Any binder for this site on bacterial 2-amino-4-hydroxy-6-hydroxymethyldihydropteridine pyrophosphokinase faces mixed chemistry: acidic, basic and oily side chains lie close together, and covering a charge is costly unless something replaces the water around it. The structures and binding effects described here are all computed, not measured.

Target sequence: MGLGTNGGGPESALQNPQPSTVSENASSVSAWIGLGGNLNDPADTFLQALDALRAISGVTLEAVSSLYRTAPLGLVDQPDFLNAITRIRTQLSPVELLQCLLQIEADLGRVRTAQRFSPRLIDLDLLLYGDICVETPELTVPHPRMHQRRFVLEPLAELEGELRFPGGTMLGEWLDSCPAQSVEKIGRLVGSPEKPSRNHTPTP

Starting minibinder, 82 residues: DFSERLLRRLLREVAGDPEKSEALRRHLKMVKRMKDPGDRVIFLLSVYRASPALFGGARDELLREAERQGIPRADAEADIAR

Predicted structure:
Amino acid sequence: MGLGTNGGGPESALQNPQPSTVSENASSVSAWIGLGGNLNDPADTFLQALDALRAISGVTLEAVSSLYRTAPLGLVDQPDFLNAITRIRTQLSPVELLQCLLQIEADLGRVRTAQRFSPRLIDLDLLLYGDICVETPELTVPHPRMHQRRFVLEPLAELEGELRFPGGTMLGEWLDSCPAQSVEKIGRLVGSPEKPSRNHTPTP
Amino acid sequence: DFSERLLRRLLREVAGDPEKSEALRRHLKMVKRMKDPGDRVIFLLSVYRASPALFGGARDELLREAERQGIPRADAEADIAR
């Protein structure tokens, strides 16, 4: 019996010496990705983006927030924005993850309306990466504007409840100081993974 | 092509900075896989939004090209500000 293990036992681990199971060591880390869009069918575009993220080697979706709706600024005739957040577990470095996000944005493309080019269908923002700060010419994490965006902070609170940012500020503190903005939770993404861990909306 | 020319110029301007050079080379590789000049410009808007420091003083030049590709200036400005 070896060390008294079962459920796959130590000898199974030795016969298949994977570098390690996916644990919280240096081989993988949580990251938070913001999804945003207001063109065509953003909820469907978000599902396609989540499928693309799920397909990346070394990436696992851990949780997906509800959809949130934000009215555009009132002087502009634009559709409402939809926003969501996914927490992933990743073996990619922050820069590698950024490259994948840019690739997914490009692959999902844009909608041609009235014979004109339009902006891209979706924004994918790297919001947080583990508990570290990244400040390079290519990437700033935590995302430099998230503290001013209720449409980021509200879904983040849904997923995490309490969260300490790098530098020590708590999510509740940012929510208290964030400018007022009309942000409405409107439901779950249809077809998203059900309740992987705490992807349950009633608790934010 | 505008997008390739811009990225190659930025590569020359950042010579001696390995991080910026490597990032710009990755983006040039991405642009080369795209056939449509408008798609290339939309991609560069995404890169600018994530990494404005890579562009030096080329913000307005990129926005003018987006406009030439049919993206209204106000939409391109809003895009990179998101």
């Amino acid at each position: 019996m070896g060390l008294g293990t079962n459920g796959g036992g130590p000898e199974s681990a030795l016969q298949n010496p994977q570098p390690s199971t996916v644990s919280e060591n240096a081989s993988s880390v949580s990251a938070w990705i913001g999804l945003g869009g207001n063109l065509n069918d953003p909820a469907d575009t978000f599902l396609q983006a989540l499928d693309a993220l799920r397909a990346i080697s070394g990436v696992t979706l851990e949780a997906v927030s509800s959809l949130y709706r934000t009215a555009p600024l009132g002087l502009v005739d634009q559709p409402d924005f939809l926003n969501a957040i996914t927490r992933i577990r990743t073996q990619l470095s922050p820069v590698e993850l950024l490259q994948c996000l840019l690739q997914i944005e490009a692959d999902l493309g844009r909608v041609r309306t009235a014979q004109r080019f339009s902006p891209r269908l979706i924004d994918l923002d790297l919001l947080l990466y583990g508990d570290i700060c990244v400040e390079t010419p290519e990437l700033t994490v935590p995302h430099p504007r998230m503290h001013q965006r209720r449409f980021v902070l509200e879904p983040l609170a849904e997923l995490e409840g309490e969260l300490r940012f790098p530098g020590g500020t708590m999510l509740g503190e940012w929510l208290d100081s964030c400018p007022a903005q009309s942000v409405e939770k409107i439901g779950r993404l249809v077809g998203s993974p059900e309740k992987p861990s705490r992807n349950h909306t009633p608790t934010p | 092509d505008f997008s390739e020319r811009l990225l190659r110029r930025l590569l020359r301007e950042v010579a001696g900075d390995p991080e910026k050079s490597e990032a710009l080379r990755r983006h040039l590789k991405m642009v080369k896989r795209m056939k449509d000049p408008g798609d290339r410009v939309i991609f560069l808007l995404s890169v600018y939004r994530a990494s404005p420091a890579l562009f030096g003083g080329a913000r307005d030049e990129l926005l003018r090209e987006a406009e030439r590709q049919g993206i209204p200036r106000a939409d391109a400005e809003a895009d990179i500000a998101r």

What happens when the binder changes from D to Q at position 39 and from G to A at position 70?

Prediction: The mutant ranks far worse than the start. Binder D39 had formed a salt bridge with target R110, while G70, in a binder loop, grazed target F117. The mutant cannot be placed reliably on the target, and neither mutation can be singled out.

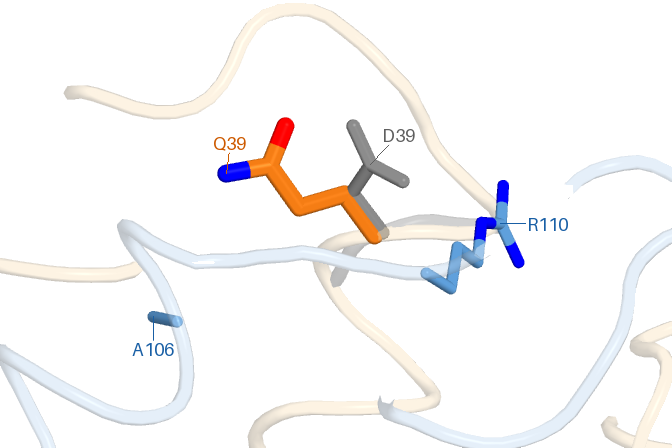
D to Q at position 39, overlaid on the earlier pose near target A106 and R110, with the old side chain gray, the new one orange and target residues blue. Each close-up shows one of several predicted models, with close polar atoms joined by dashes; the text goes by what most predictions agree on, which may be fewer bonds.

How does the binder fare with E to F at position 19 and L to Y at position 54?

Prediction: It is predicted to bind far more weakly. Both original side chains lightly touched target P137. Aromatic rings may be too bulky there, but without a dependable structure that is a guess.

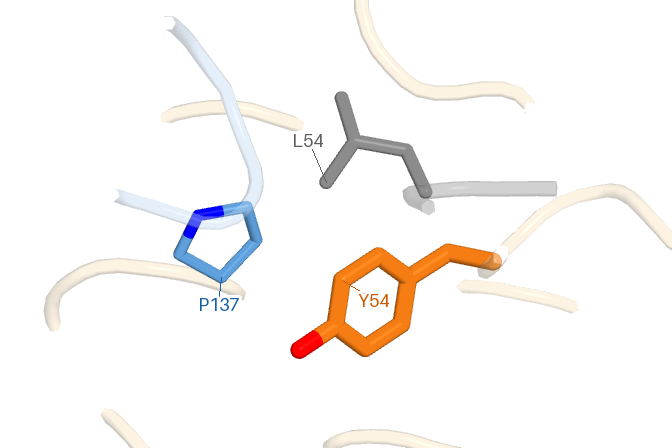
L to Y at position 54, overlaid on the earlier pose beside target P137.

What about M to L at position 30?

Prediction: The ranking hardly moves, so methionine stays. Binder M30 rests against target Q103, whereas leucine only brushes target Q99, L102 and Q103. New contacts elsewhere, including binder D75 with target F117, may compensate.

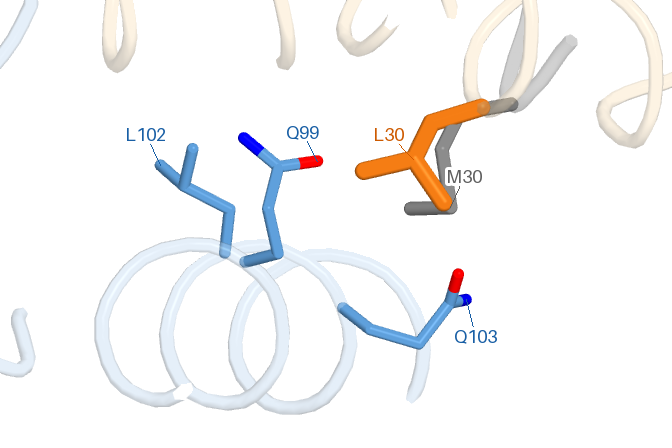
M to L at position 30, with target Q99, L102 and Q103.

And if R to I at position 26 accompanies M to L at position 30?

Prediction: This pair ranks far worse, and no trustworthy pose emerges. Since the leucine alone was tolerated, the likelier cause is losing binder R26, which lay against target Q99 and paired with target E138. Isoleucine cannot form that salt bridge.

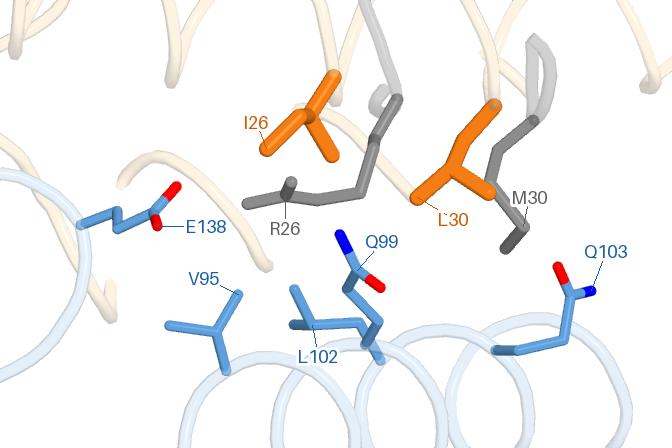
R to I at position 26 and M to L at position 30, near target Q99, Q103 and E138.

What does R to Y at position 82, the binder's C-terminus, do?

Prediction: It is predicted to diminish binding sharply. Tyrosine keeps contact with target F81, reaches target F151 and hydrogen-bonds to target N83, but gives up arginine's salt bridge to target D123. The charge appears to be worth more than the added contacts.

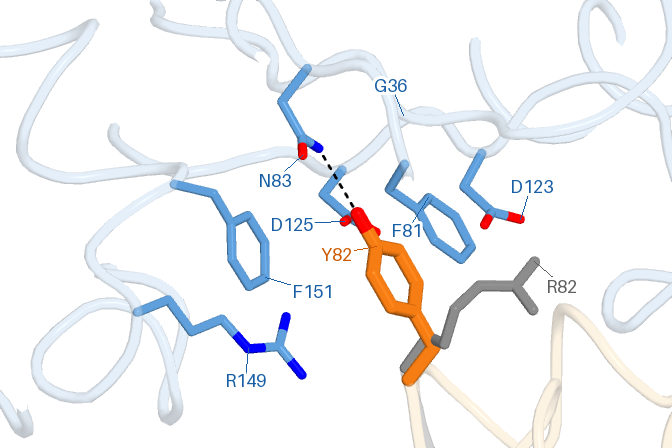
R to Y at position 82, among target F81, N83, D123 and F151.

How does F to M at position 43 compare?

Prediction: The mutant is predicted to bind worse. Methionine, on the binder's third helix, sits more closely against target L102 than phenylalanine did. However, binder D36 loses its salt bridge to target R110, which may outweigh the local gain.

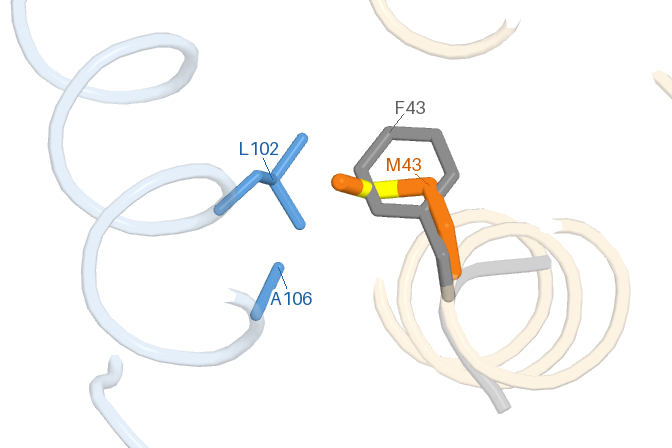
F to M at position 43, beside target L102 and A106.

What follows from L to R at position 45?

Prediction: Predicted binding is essentially unchanged, and the starting sequence remains the best design so far. Leucine skimmed target R120, while arginine meets target L121 and pairs with target D123. The binder shifts and its S46 loses a hydrogen bond to target R120, so gains and losses may cancel.

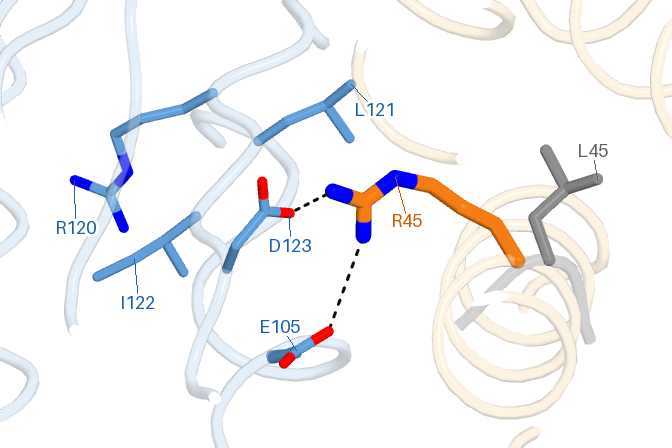
L to R at position 45, with target R120, L121 and D123.

What comes of M to F at position 34 together with A to R at position 50?

Prediction: The mutant is predicted to bind more tightly and becomes the best design so far. Binder F34 settles onto target A106, which methionine scarcely reached. Binder A50 made only glancing contact with target L98 and E138; arginine lies along L98, forms salt bridges with target E105 and D125, and hydrogen-bonds to the backbone of target L124. Its hydrocarbon stem and charged tip seem suited to this oily and acidic patch, though either mutation could contribute.

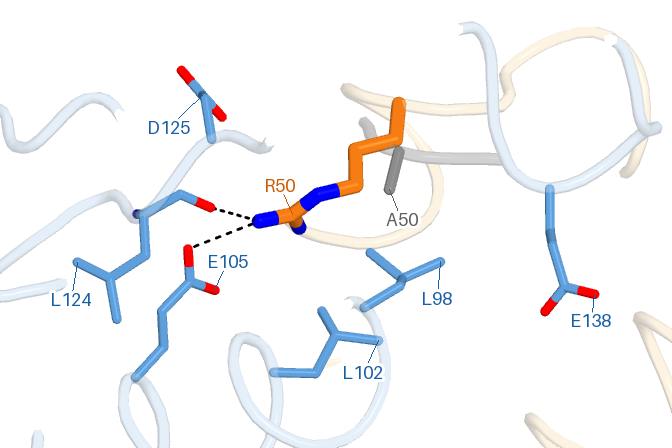
A to R at position 50, among target L98, E105, L124 and D125.

On this new background, what do E to R at position 19 and A to K at position 23 do?

Prediction: Together they rank far worse. Binder E19 and A23 had rested on target P137 and E138, respectively. Positive charges near a glutamate might look attractive, but no reliable complex results, and the contacts do not explain why.

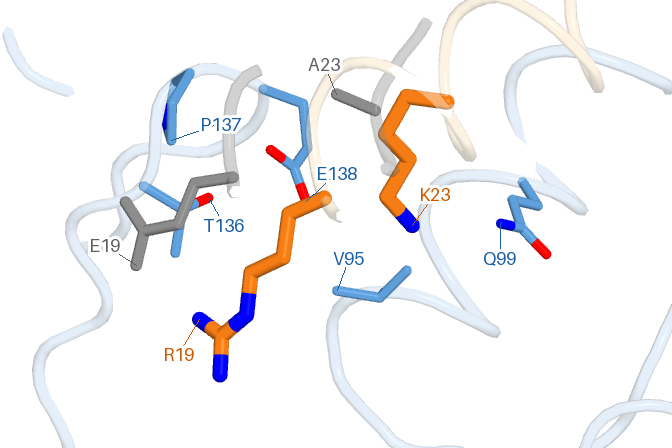
E to R at position 19 and A to K at position 23, near target P137 and E138.

What if D to Q at position 39 is now made alone?

Prediction: It is predicted to boost binding and is carried forward. In this background binder D39 paired with target R112; glutamine instead hydrogen-bonds to the backbone of target A106, as an amide can by donating to a carbonyl. The pose shifts, bringing binder F34 onto target Q103 and binder I42 onto target G109 and L121. The earlier loss with this mutation may therefore reflect its partner at position 70 or the different background.

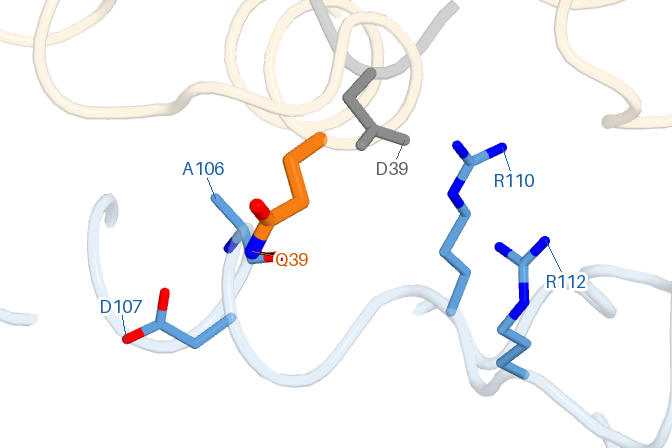
D to Q at position 39, with target A106, R110 and R112.

Where does R to F at position 50 leave the binder?

Prediction: It ranks far worse than the best design so far. Phenylalanine still covers target L98 and L102, but the salt bridge to target E105 and the hydrogen bond to target L124 disappear, and the binder moves. Hydrophobic contact alone seems insufficient here.

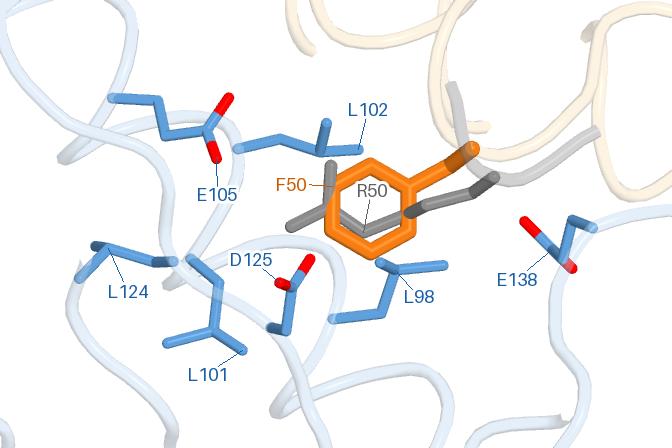
R to F at position 50, among target L98, L102, E105 and L124.

What is the effect of F to R at position 34 plus R to Q at position 49?

Prediction: The mutant is predicted to bind much more weakly. Binder R34 trades packing against target Q103 and A106 for a salt bridge with target D107. Binder R49 had paired with target E105, D123 and D125, whereas glutamine merely grazes target R120 and R145. Removing a positive partner from that acidic cluster is a plausible cause, although the mutations were not tested separately.

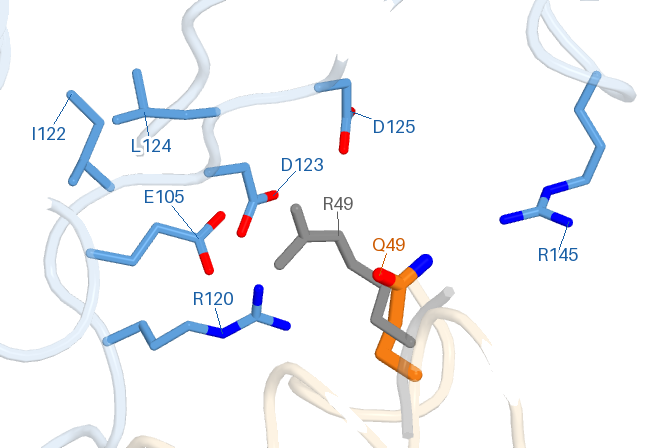
R to Q at position 49, facing target E105, D123 and D125.

How about M to I at position 30 with I to V at position 42?

Prediction: This combination ranks worse. Binder I30 keeps target Q103 but lets go of target Q99 and L102. As the pose shifts, binder V42 meets target F117 in place of G109, R110 and L121. Shorter reach at either position could be responsible.

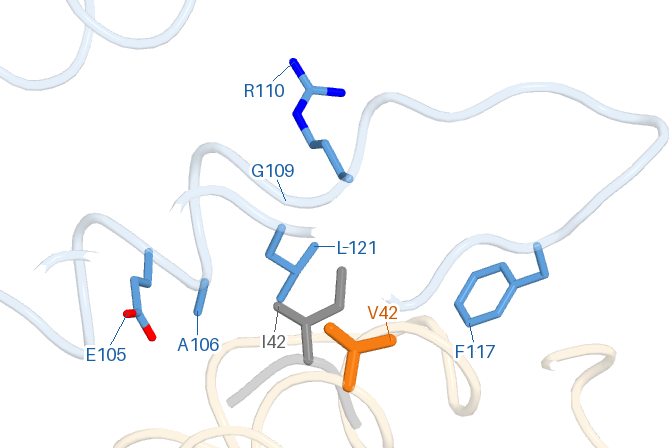
I to V at position 42, near target G109, R110, F117 and L121.

What happens with D to N at position 79?

Prediction: The mutant ranks about level and is not kept. Both side chains touch target L121, and asparagine replaces a close approach of like charges with a hydrogen bond to target D123. That looks favorable, so the contacts leave the flat result unexplained.

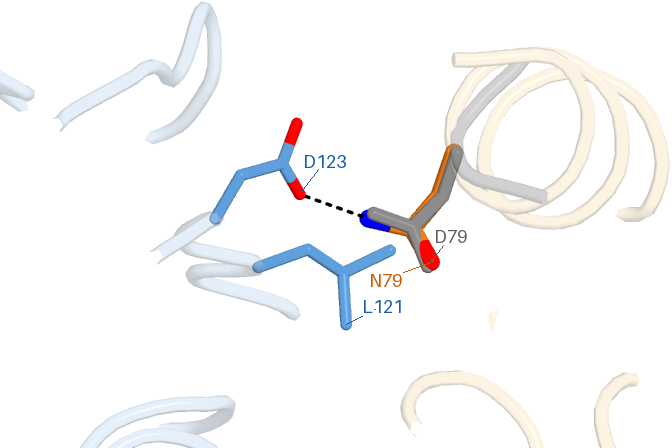
D to N at position 79, beside target L121 and D123.

How does R to M at position 50 fare?

Prediction: It is predicted to bind far worse. Methionine retains contact with target L98 but, like phenylalanine, loses the polar bonds to target E105 and L124. With both a flexible chain and a ring falling short, arginine's charged tip is probably what matters.

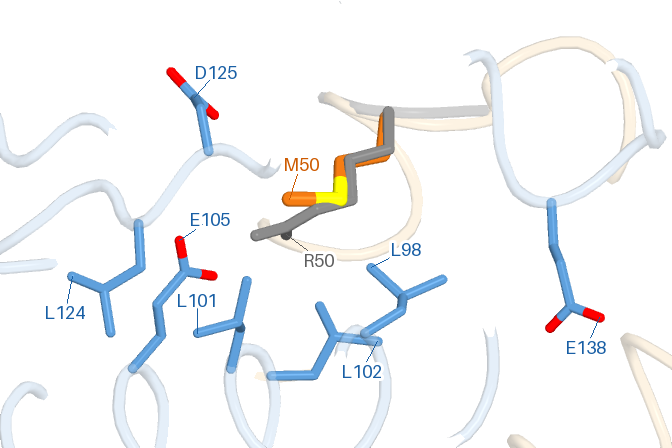
R to M at position 50, among target L98, E105 and L124.

The best design overall ranks far better than the start. It carries M to F at position 34, D to Q at position 39 and A to R at position 50.

Final sequence: DFSERLLRRLLREVAGDPEKSEALRRHLKMVKRFKDPGQRVIFLLSVYRRSPALFGGARDELLREAERQGIPRADAEADIAR

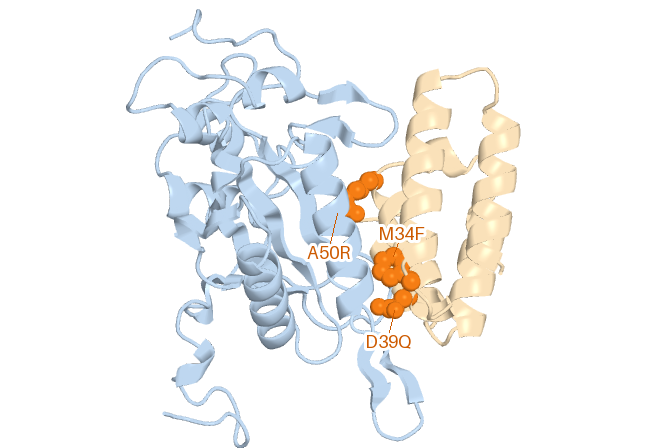
The whole final complex, with the target pale blue, the binder pale orange and side chains that differ from the start as orange spheres.

The predictions favor a binder that meets the target's acids with arginines: at position 49 for target E105, D123 and D125, at 50 for target E105 and the L124 backbone, at 82 for target D123, and probably at 26 for target E138. Around these, they favor a neutral amide at binder position 39 and hydrophobic side chains with enough reach, as in binder M30, F34, I42 and F43, covering target L102, Q103, A106 and L121.

They disfavor replacing those arginines with uncharged residues, even when packing survives. Near target P137 and E138, they also disfavor the aromatic pair tried at binder positions 19 and 54 and the basic pair at 19 and 23. Positive charge appears to help only where it is well placed.